Interviewer: What chemical problem does this site pose?

Designer: The target, a thioredoxin-like fold domain-containing protein from Bacteroidota, offers leucines and a tryptophan amid acidic side chains and polar loops. A binder has to cover the greasy parts while satisfying the polar groups beside them. All structures and binding effects here are computed, not measured.

Interviewer: The target sequence is: MTTMTIKVLLESNCSGCKATLNAIREAAAHAESITITVETIEELDEILKYNVWNLPTVIIDGKTVSVGKRLNVKQAAELINAAKKSI

The starting design, a 78-residue helical minibinder, is: SPRLASLRERFYRENPGARPVIRAAERSVGRMSPADAARLVDLLEERIRVEERDGLRSPASRARAEELEQQIIAMLQQ

Here is the predicted structure of the unmutated complex.
Amino acid sequence: MTTMTIKVLLESNCSGCKATLNAIREAAAHAESITITVETIEELDEILKYNVWNLPTVIIDGKTVSVGKRLNVKQAAELINAAKKSI
Amino acid sequence: SPRLASLRERFYRENPGARPVIRAAERSVGRMSPADAARLVDLLEERIRVEERDGLRSPASRARAEELEQQIIAMLQQ
């Protein structure tokens, strides 16, 4: 069973956070031959542990792949596909 | 701190995605020594000035911002 964990770091007053989360969820739902778990991290102390300056931030299997960028579904799919190649 | 409140408004205007870092700084300054608080605020001011200058368009501005970000985050993690 091939698995991937995606963490989306976000907050309520963050421009683009909901759009990025929705894009990641949609792209993950279309992924084939892989089980993808999407988690959100909103707590400040947890966010700081990732050493990132900007939100939204996307982390796939412990690797930060996007910082401070509003993602669309195509961009989210590209990040997921790139991470699949590294499995 | 009036300096930190002013910095917060500048950061939210220039780089709203950095709001979590600013919130962490506001939480932390009351728990630091006066010297550490002053250093944190100085680093935050230098960081926003780099961005206000050219929107981080140049490689030099981006490199300087990254150096300052690392120092700020390290202080916030103590």
């Amino acid at each position: 069973m091939t698995t991937m964990t995606i963490k989306v770091l976000l907050e309520s007053n963050c421009s683009g956070c909901k759009a990025t989360l929705n894009a990641i969820r949609e792209a993950a739902a279309h992924a084939e031959s892989i089980t993808i778990t999407v988690e959100t991290i909103e707590e400040l102390d947890e966010i700081l542990k990732y050493n990132v300056w900007n939100l939204p931030t996307v982390i796939i299997d412990g690797k930060t792949v996007s910082v401070g960028k509003r993602l669309n579904v195509k961009q989210a799919a590209e990040l997921i596909n790139a991470a699949k190649k590294s499995i | 701190s009036p300096r930190l409140a002013s910095l917060r408004e500048r950061f939210y205007r220039e780089n709203p995605g950095a709001r979590p870092v600013i919130r962490a700084a506001e939480r932390s300054v009351g728990r630091m020594s006066p010297a550490d608080a002053a250093r944190l605020v100085d680093l935050l001011e230098e960081r926003i000035r780099v961005e206000e200058r050219d929107g981080l368009r140049s490689p030099a501005s981006r490199a300087r911002a990254e150096e300052l970000e690392q120092q700020i985050i390290a202080m916030l993690q103590q």

Each variant is compared with the parent, the best design so far. What does Gly17→Leu do in the binder?

Designer: Gly17, in a loop, makes a backbone hydrogen bond with target Leu55. Leucine is predicted to diminish binding sharply. No reliable pose emerges, perhaps because the loop needs glycine's conformational freedom.

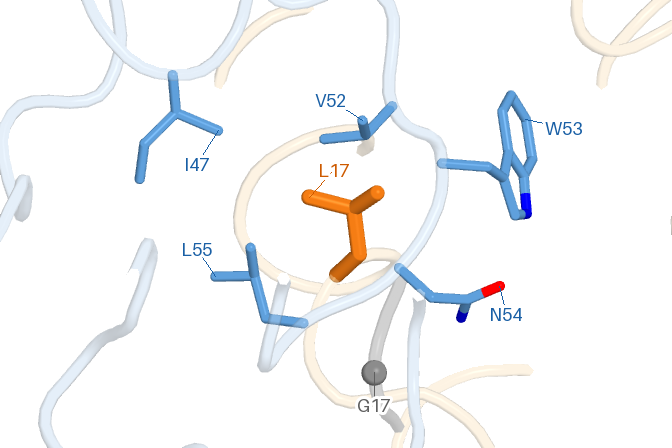
Gly17→Leu overlaid on the parent's pose near target Trp53, Asn54 and Leu55, with the old side chain gray, the new orange and target residues blue. In every panel, a dashed line is a polar contact in that particular model; some don't hold up in repeat predictions, and the text doesn't count them.

Interviewer: And Arg47→Ile?

Designer: Arg47, on the binder's third helix, rests against target Trp53. The substitution is expected to reduce affinity. Isoleucine finds no lasting contact and the binder shifts, losing its Phe11 contact with that tryptophan. Arginine's long, cationic side chain probably suits the aromatic ring better.

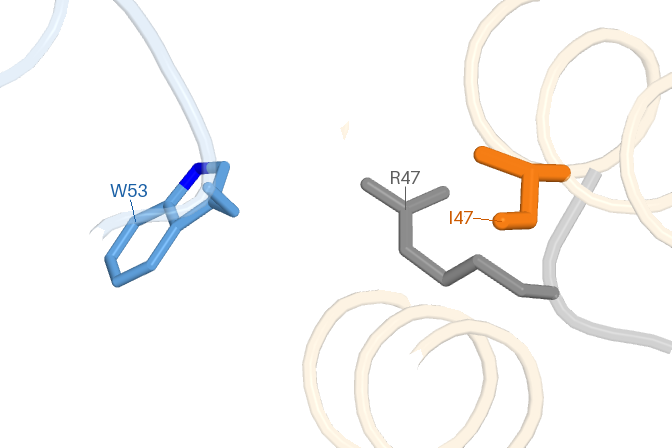
Arg47→Ile beside target Trp53.

Interviewer: What about Arg27→Gln?

Designer: Arg27, on the second helix, forms a salt bridge with target Asp45. A large drop in affinity is expected, and the complex has no dependable pose. Glutamine is polar but neutral, so the missing charge is a likely cause.

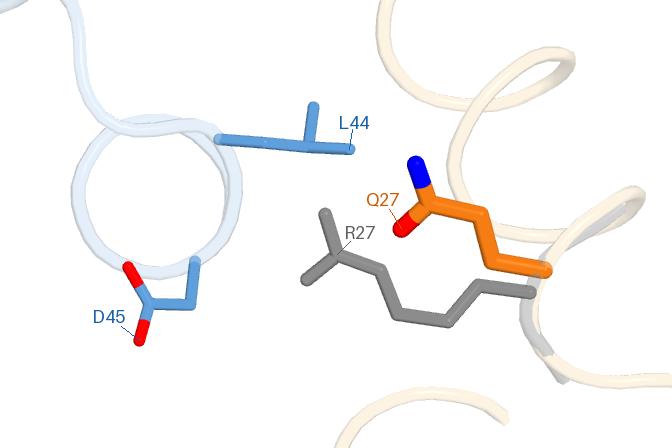
Arg27→Gln near target Leu44 and Asp45.

Interviewer: How does Ala24→Tyr fare?

Designer: Ala24, on the same helix, nestles against target Leu44 and Leu48. Tyrosine is predicted to diminish binding greatly. The binder cannot be placed with confidence, so there are no contacts to explain why.

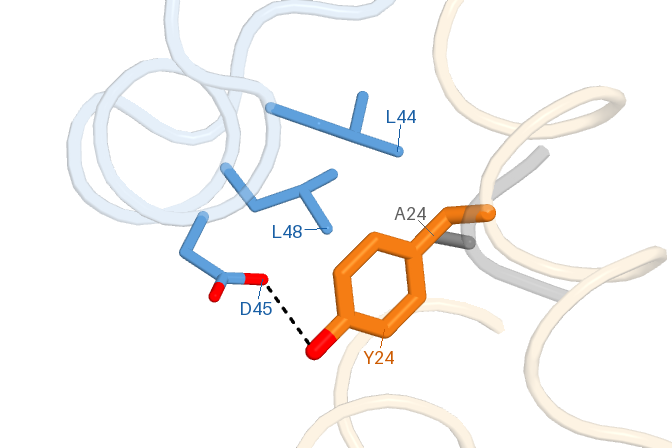
Ala24→Tyr with target Leu44, Asp45 and Leu48.

Interviewer: Take Arg19→Asn + Arg47→Gln.

Designer: The loop residue Arg19 forms a salt bridge with target Glu11 and a hydrogen bond to the backbone of target Asn13, while Arg47 touches target Trp53. Together, the substitutions are expected to reduce affinity. In a shifted pose, Asn19 bonds to the tryptophan's backbone and Gln47 still touches that residue. Losing the salt bridge may matter, but neither change is isolated.

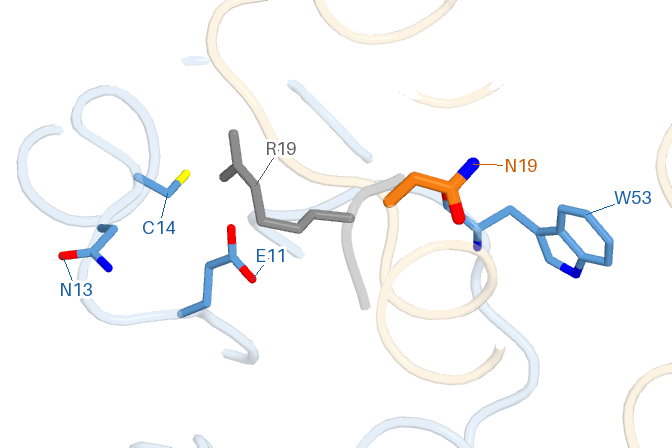
Arg19→Asn among target Glu11, Asn13, Cys14 and Trp53.

Interviewer: What happens with Arg23→Glu?

Designer: Arg23, on the second helix, also pairs with target Glu11. Reversing its charge is predicted to diminish binding severely. No credible pose results, presumably because two carboxylates would face each other.

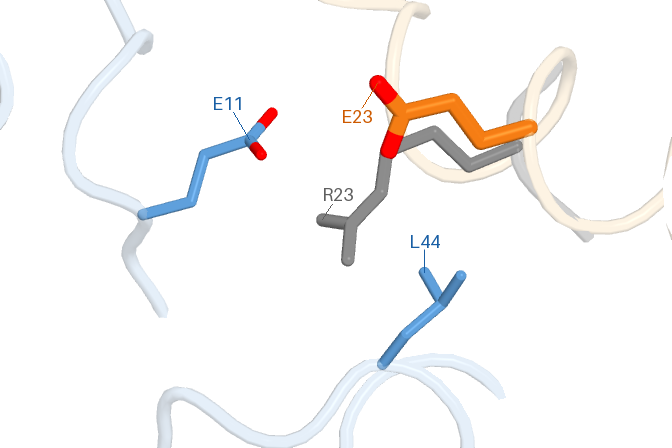
Arg23→Glu near target Glu11 and Leu44.

Interviewer: And Arg19→Glu + Ala24→Tyr?

Designer: Arg19 contacts target Glu11 and Asn13, and Ala24 the two helix leucines. Predicted affinity is essentially unchanged, so the parent stays. Glu19 has no steady partner, while Tyr24 lies across target Leu44, Asp45 and Leu48, and the binder's Arg27 loses its salt bridge. Tyrosine can therefore fit, although the contacts don't reveal why it is tolerated only alongside Glu19.

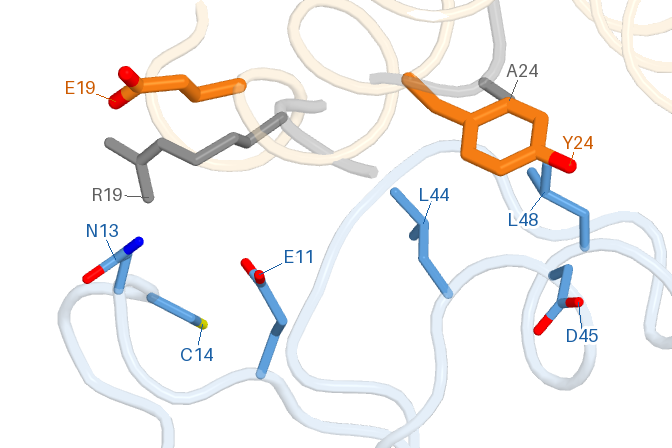
Arg19→Glu + Ala24→Tyr with target Glu11, Asn13, Leu44, Asp45 and Leu48.

Interviewer: What does Pro20→Lys do?

Designer: Pro20, at the start of the second helix, sits against target Glu11 and Leu55. Lysine is expected to reduce affinity substantially, leaving no trustworthy pose. Proline's compact, rigid ring may both shape the helix start and fit the surface in a way a flexible chain cannot.

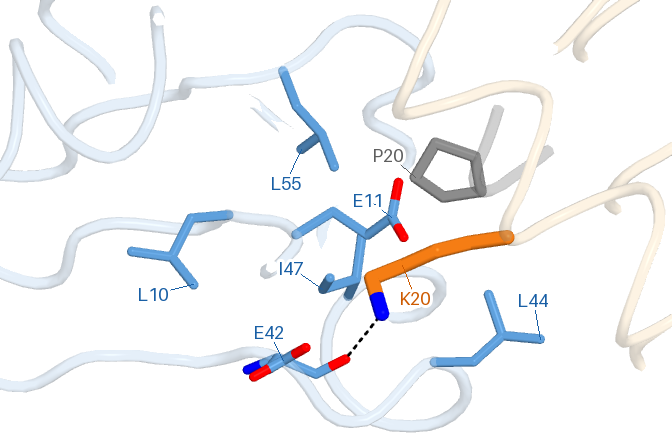
Pro20→Lys near target Glu11, Leu44, Ile47 and Leu55.

Interviewer: How about Val21→His?

Designer: Val21, its neighbor, touches target Trp53. Histidine is predicted to boost binding, and this variant becomes the parent. His21 reaches both Trp53 and Leu48 on the target, and the pose shifts. The backbone bond to target Leu55 passes from binder Gly17 to Ala18, while binder Phe11 and Asn15 lose their contacts. The larger, flat ring plausibly bridges the two hydrophobic residues better than valine.

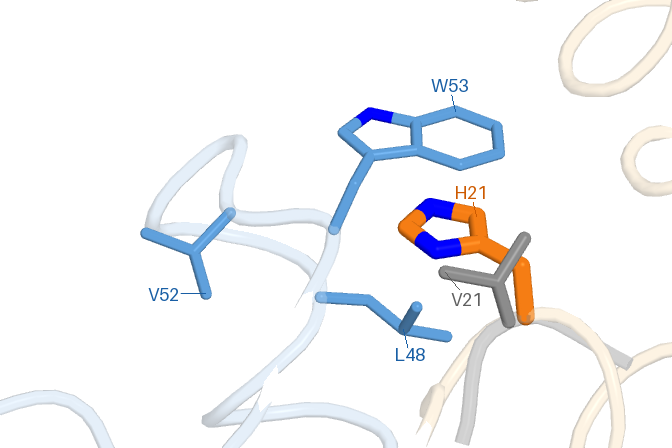
Val21→His with target Leu48, Val52 and Trp53.

Interviewer: On that parent, what about Arg27→Met?

Designer: Arg27 still pairs with target Asp45. Methionine is expected to reduce affinity. It only grazes target Leu44, which suggests that length without charge is a poor replacement.

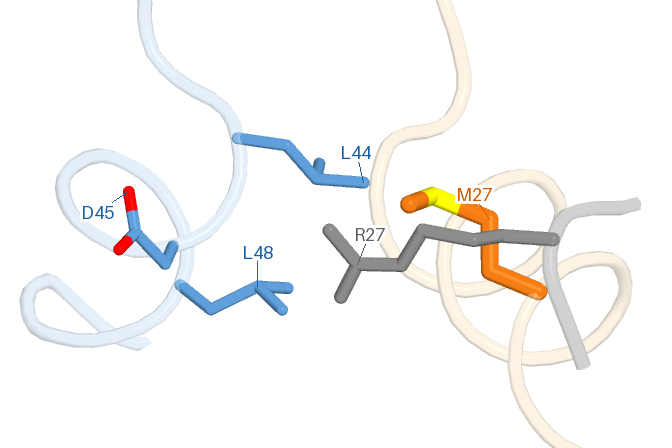
Arg27→Met near target Leu44, Asp45 and Leu48.

Interviewer: And Ala24→Lys?

Designer: Ala24 now touches target Leu48. The lysine variant is predicted to diminish binding. Lys24 lies along target Leu44 and Leu48 and pairs with Asp45, but binder Arg27 loses that partner and binder Ile73 leaves target Trp53. The new salt bridge seems merely to displace an existing one.

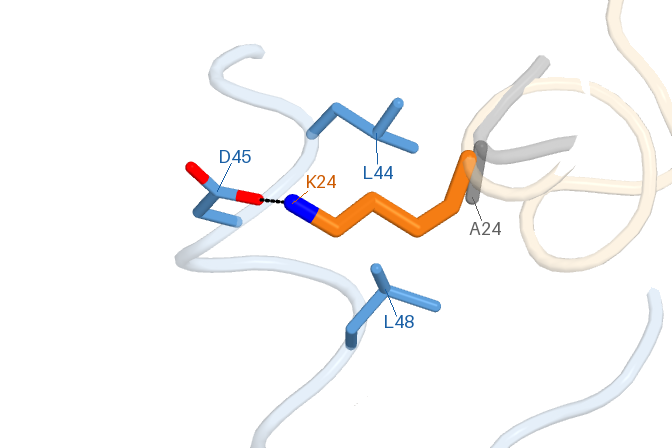
Ala24→Lys with target Leu44, Asp45 and Leu48.

Interviewer: What comes of Ala18→Gly + Glu69→Gln?

Designer: Ala18, in the loop, touches target Glu11, Cys14 and Leu55 and holds the backbone bond to Leu55. Glu69, on the fourth helix, leans on target Trp53. The pair is expected to enhance affinity and is carried forward. Gly18 keeps just the backbone bond, while Gln69 stays on the tryptophan and bonds to the backbone of target Asn51. Binder His21 also bonds to Asn51, and the binder's own Leu44 meets the tryptophan. An amide can donate a hydrogen bond where a carboxylate cannot, and glycine may let the loop settle, but their shares can't be separated.

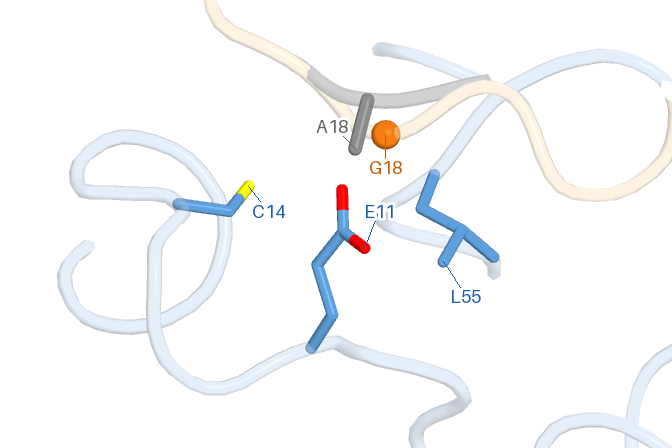
Ala18→Gly near target Glu11, Cys14 and Leu55.

Interviewer: What about Gly18→Leu + Ile73→Leu?

Designer: Gly18 bonds to the backbone of target Leu55, and Ile73, on the fourth helix, touches target Leu48. A steep loss of affinity is expected. Leu73 preserves its contact, but Leu18 has no stable one. That makes bulk in the loop the likelier cause, though it isn't tested alone.

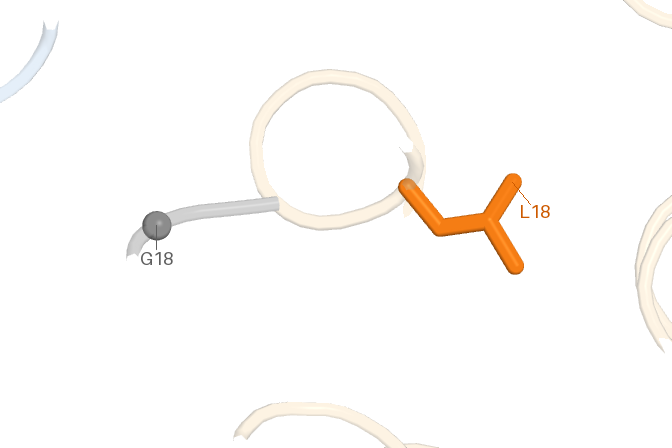
Gly18→Leu, with the old binder overlaid on the new pose and no target residue near enough to draw.

Interviewer: And Leu44→Val in the binder?

Designer: This third-helix leucine lies against target Trp53. Valine is predicted to leave binding about the same, and isn't kept. It only brushes the tryptophan, but binder Ile22 gains contact there, possibly compensating.

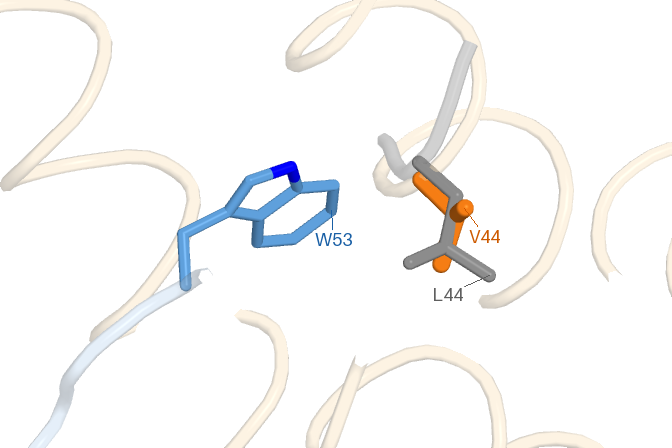
Binder Leu44→Val beside target Trp53.

Interviewer: How does Gly18→Ala + Arg23→Lys fare?

Designer: Gly18 holds its backbone bond, and Arg23 pairs with target Glu11 while resting on target Leu44. The combination is predicted to diminish binding. Both new residues keep those contacts, yet binder His21 and Gln69 lose their hydrogen bonds to target Asn51. New bonds from His21 and binder Arg47 apparently don't make up for them. Either substitution could be responsible.

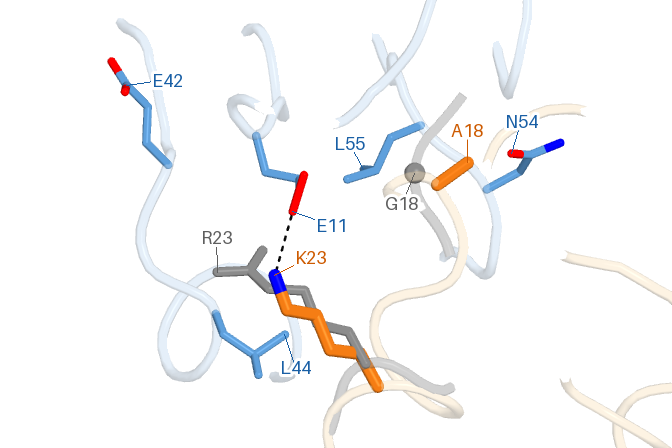
Gly18→Ala + Arg23→Lys near target Glu11, Leu44, Asn54 and Leu55.

Interviewer: And Arg23→Ile?

Designer: Arg23 offers both a charge to target Glu11 and a nonpolar stem to target Leu44. With isoleucine, the variant is expected to reduce affinity markedly. The leucine contact survives, but the salt bridge goes, as does the one between binder Arg27 and target Asp45. Hydrophobic contact alone appears insufficient here.

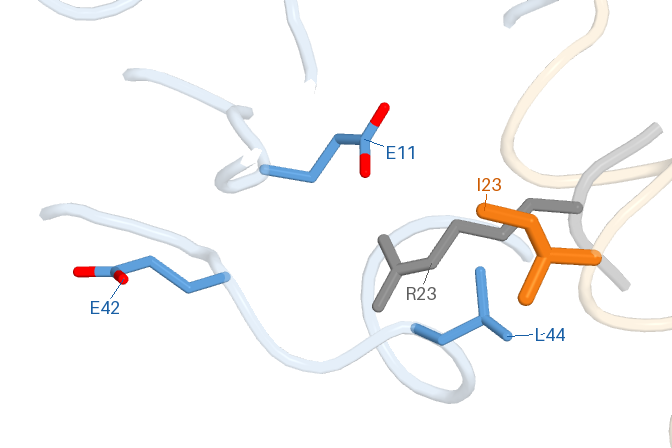
Arg23→Ile with target Glu11, Glu42 and Leu44.

Interviewer: What of Ile22→Val + Arg27→Trp?

Designer: Both are on the second helix, where Ile22 skims target Trp53 and Arg27 pairs with target Asp45. These substitutions are predicted to diminish binding considerably. Neither new residue holds a contact. The lost salt bridge is the natural suspect, given the other replacements of Arg27, though valine may contribute.

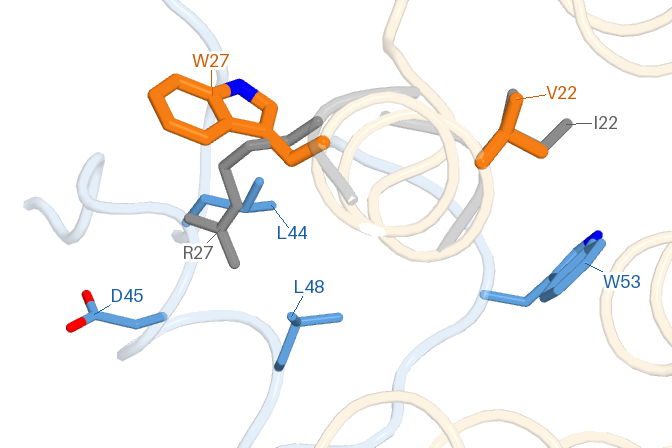
Ile22→Val + Arg27→Trp near target Leu44, Asp45, Leu48 and Trp53.

Interviewer: What does Arg47→Ile do on the current parent?

Designer: Arg47 still rests on target Trp53. Here too, isoleucine is expected to reduce affinity. This time it touches the tryptophan, and binder Ile22 and Glu51 gain contacts there as well, so the contacts don't explain the loss. Attraction between arginine's positive charge and the aromatic ring could.

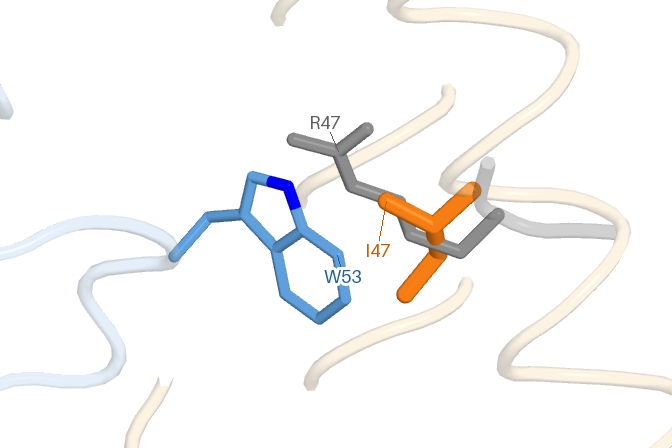
Arg47→Ile next to target Trp53.

Interviewer: And Leu44→Asn + Glu51→Val in the binder?

Designer: Both sit on the third helix, the leucine against target Trp53 and the glutamate at that residue's fringe. The pair is predicted to diminish binding drastically, with no convincing pose. Asparagine may spoil a hydrophobic patch, and both new residues favor helices less, but the cause is unresolved.

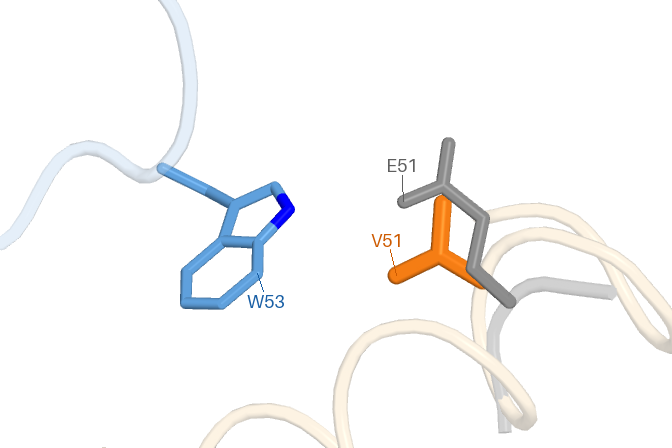
Glu51→Val near target Trp53, with the variant overlaid on the parent's pose.

Interviewer: Which design is best overall?

Designer: The one carrying Ala18→Gly + Val21→His + Glu69→Gln. It is expected to enhance affinity greatly over the start, and its interface is modelled with confidence.

Its sequence is: SPRLASLRERFYRENPGGRPHIRAAERSVGRMSPADAARLVDLLEERIRVEERDGLRSPASRARAEELQQQIIAMLQQ

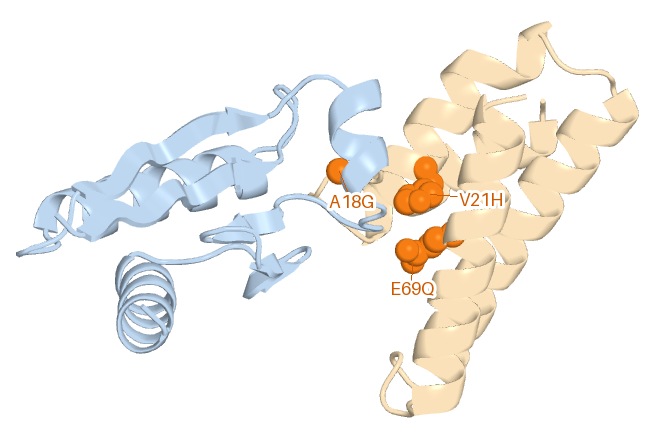
The whole final complex, with the target pale blue, the binder pale orange and side chains that differ from the start as orange spheres.

Interviewer: So what does this target want from a binder?

Designer: The predictions favor surrounding target Trp53 with the binder's His21, Arg47, Gln69 and a hydrophobic residue at position 44. His21 and Gln69 add hydrogen bonds to target Asn51, so side chains that both pack and bond suit this spot. Binder Arg23 and Arg27 supply positive charges for target Glu11 and Asp45, while binder Ala24 and Ile73 cover target Leu48. In and beside the binder's loop, the predictions favor a small residue at 18 whose backbone bonds to target Leu55, and a compact Pro20, with Arg19 bonding to target Asn54.

They disfavor leucine in place of the loop glycines, neutral residues at binder positions 23 and 27, an acid at 23, isoleucine at 47, and a lysine at 24 that competes for an already paired aspartate.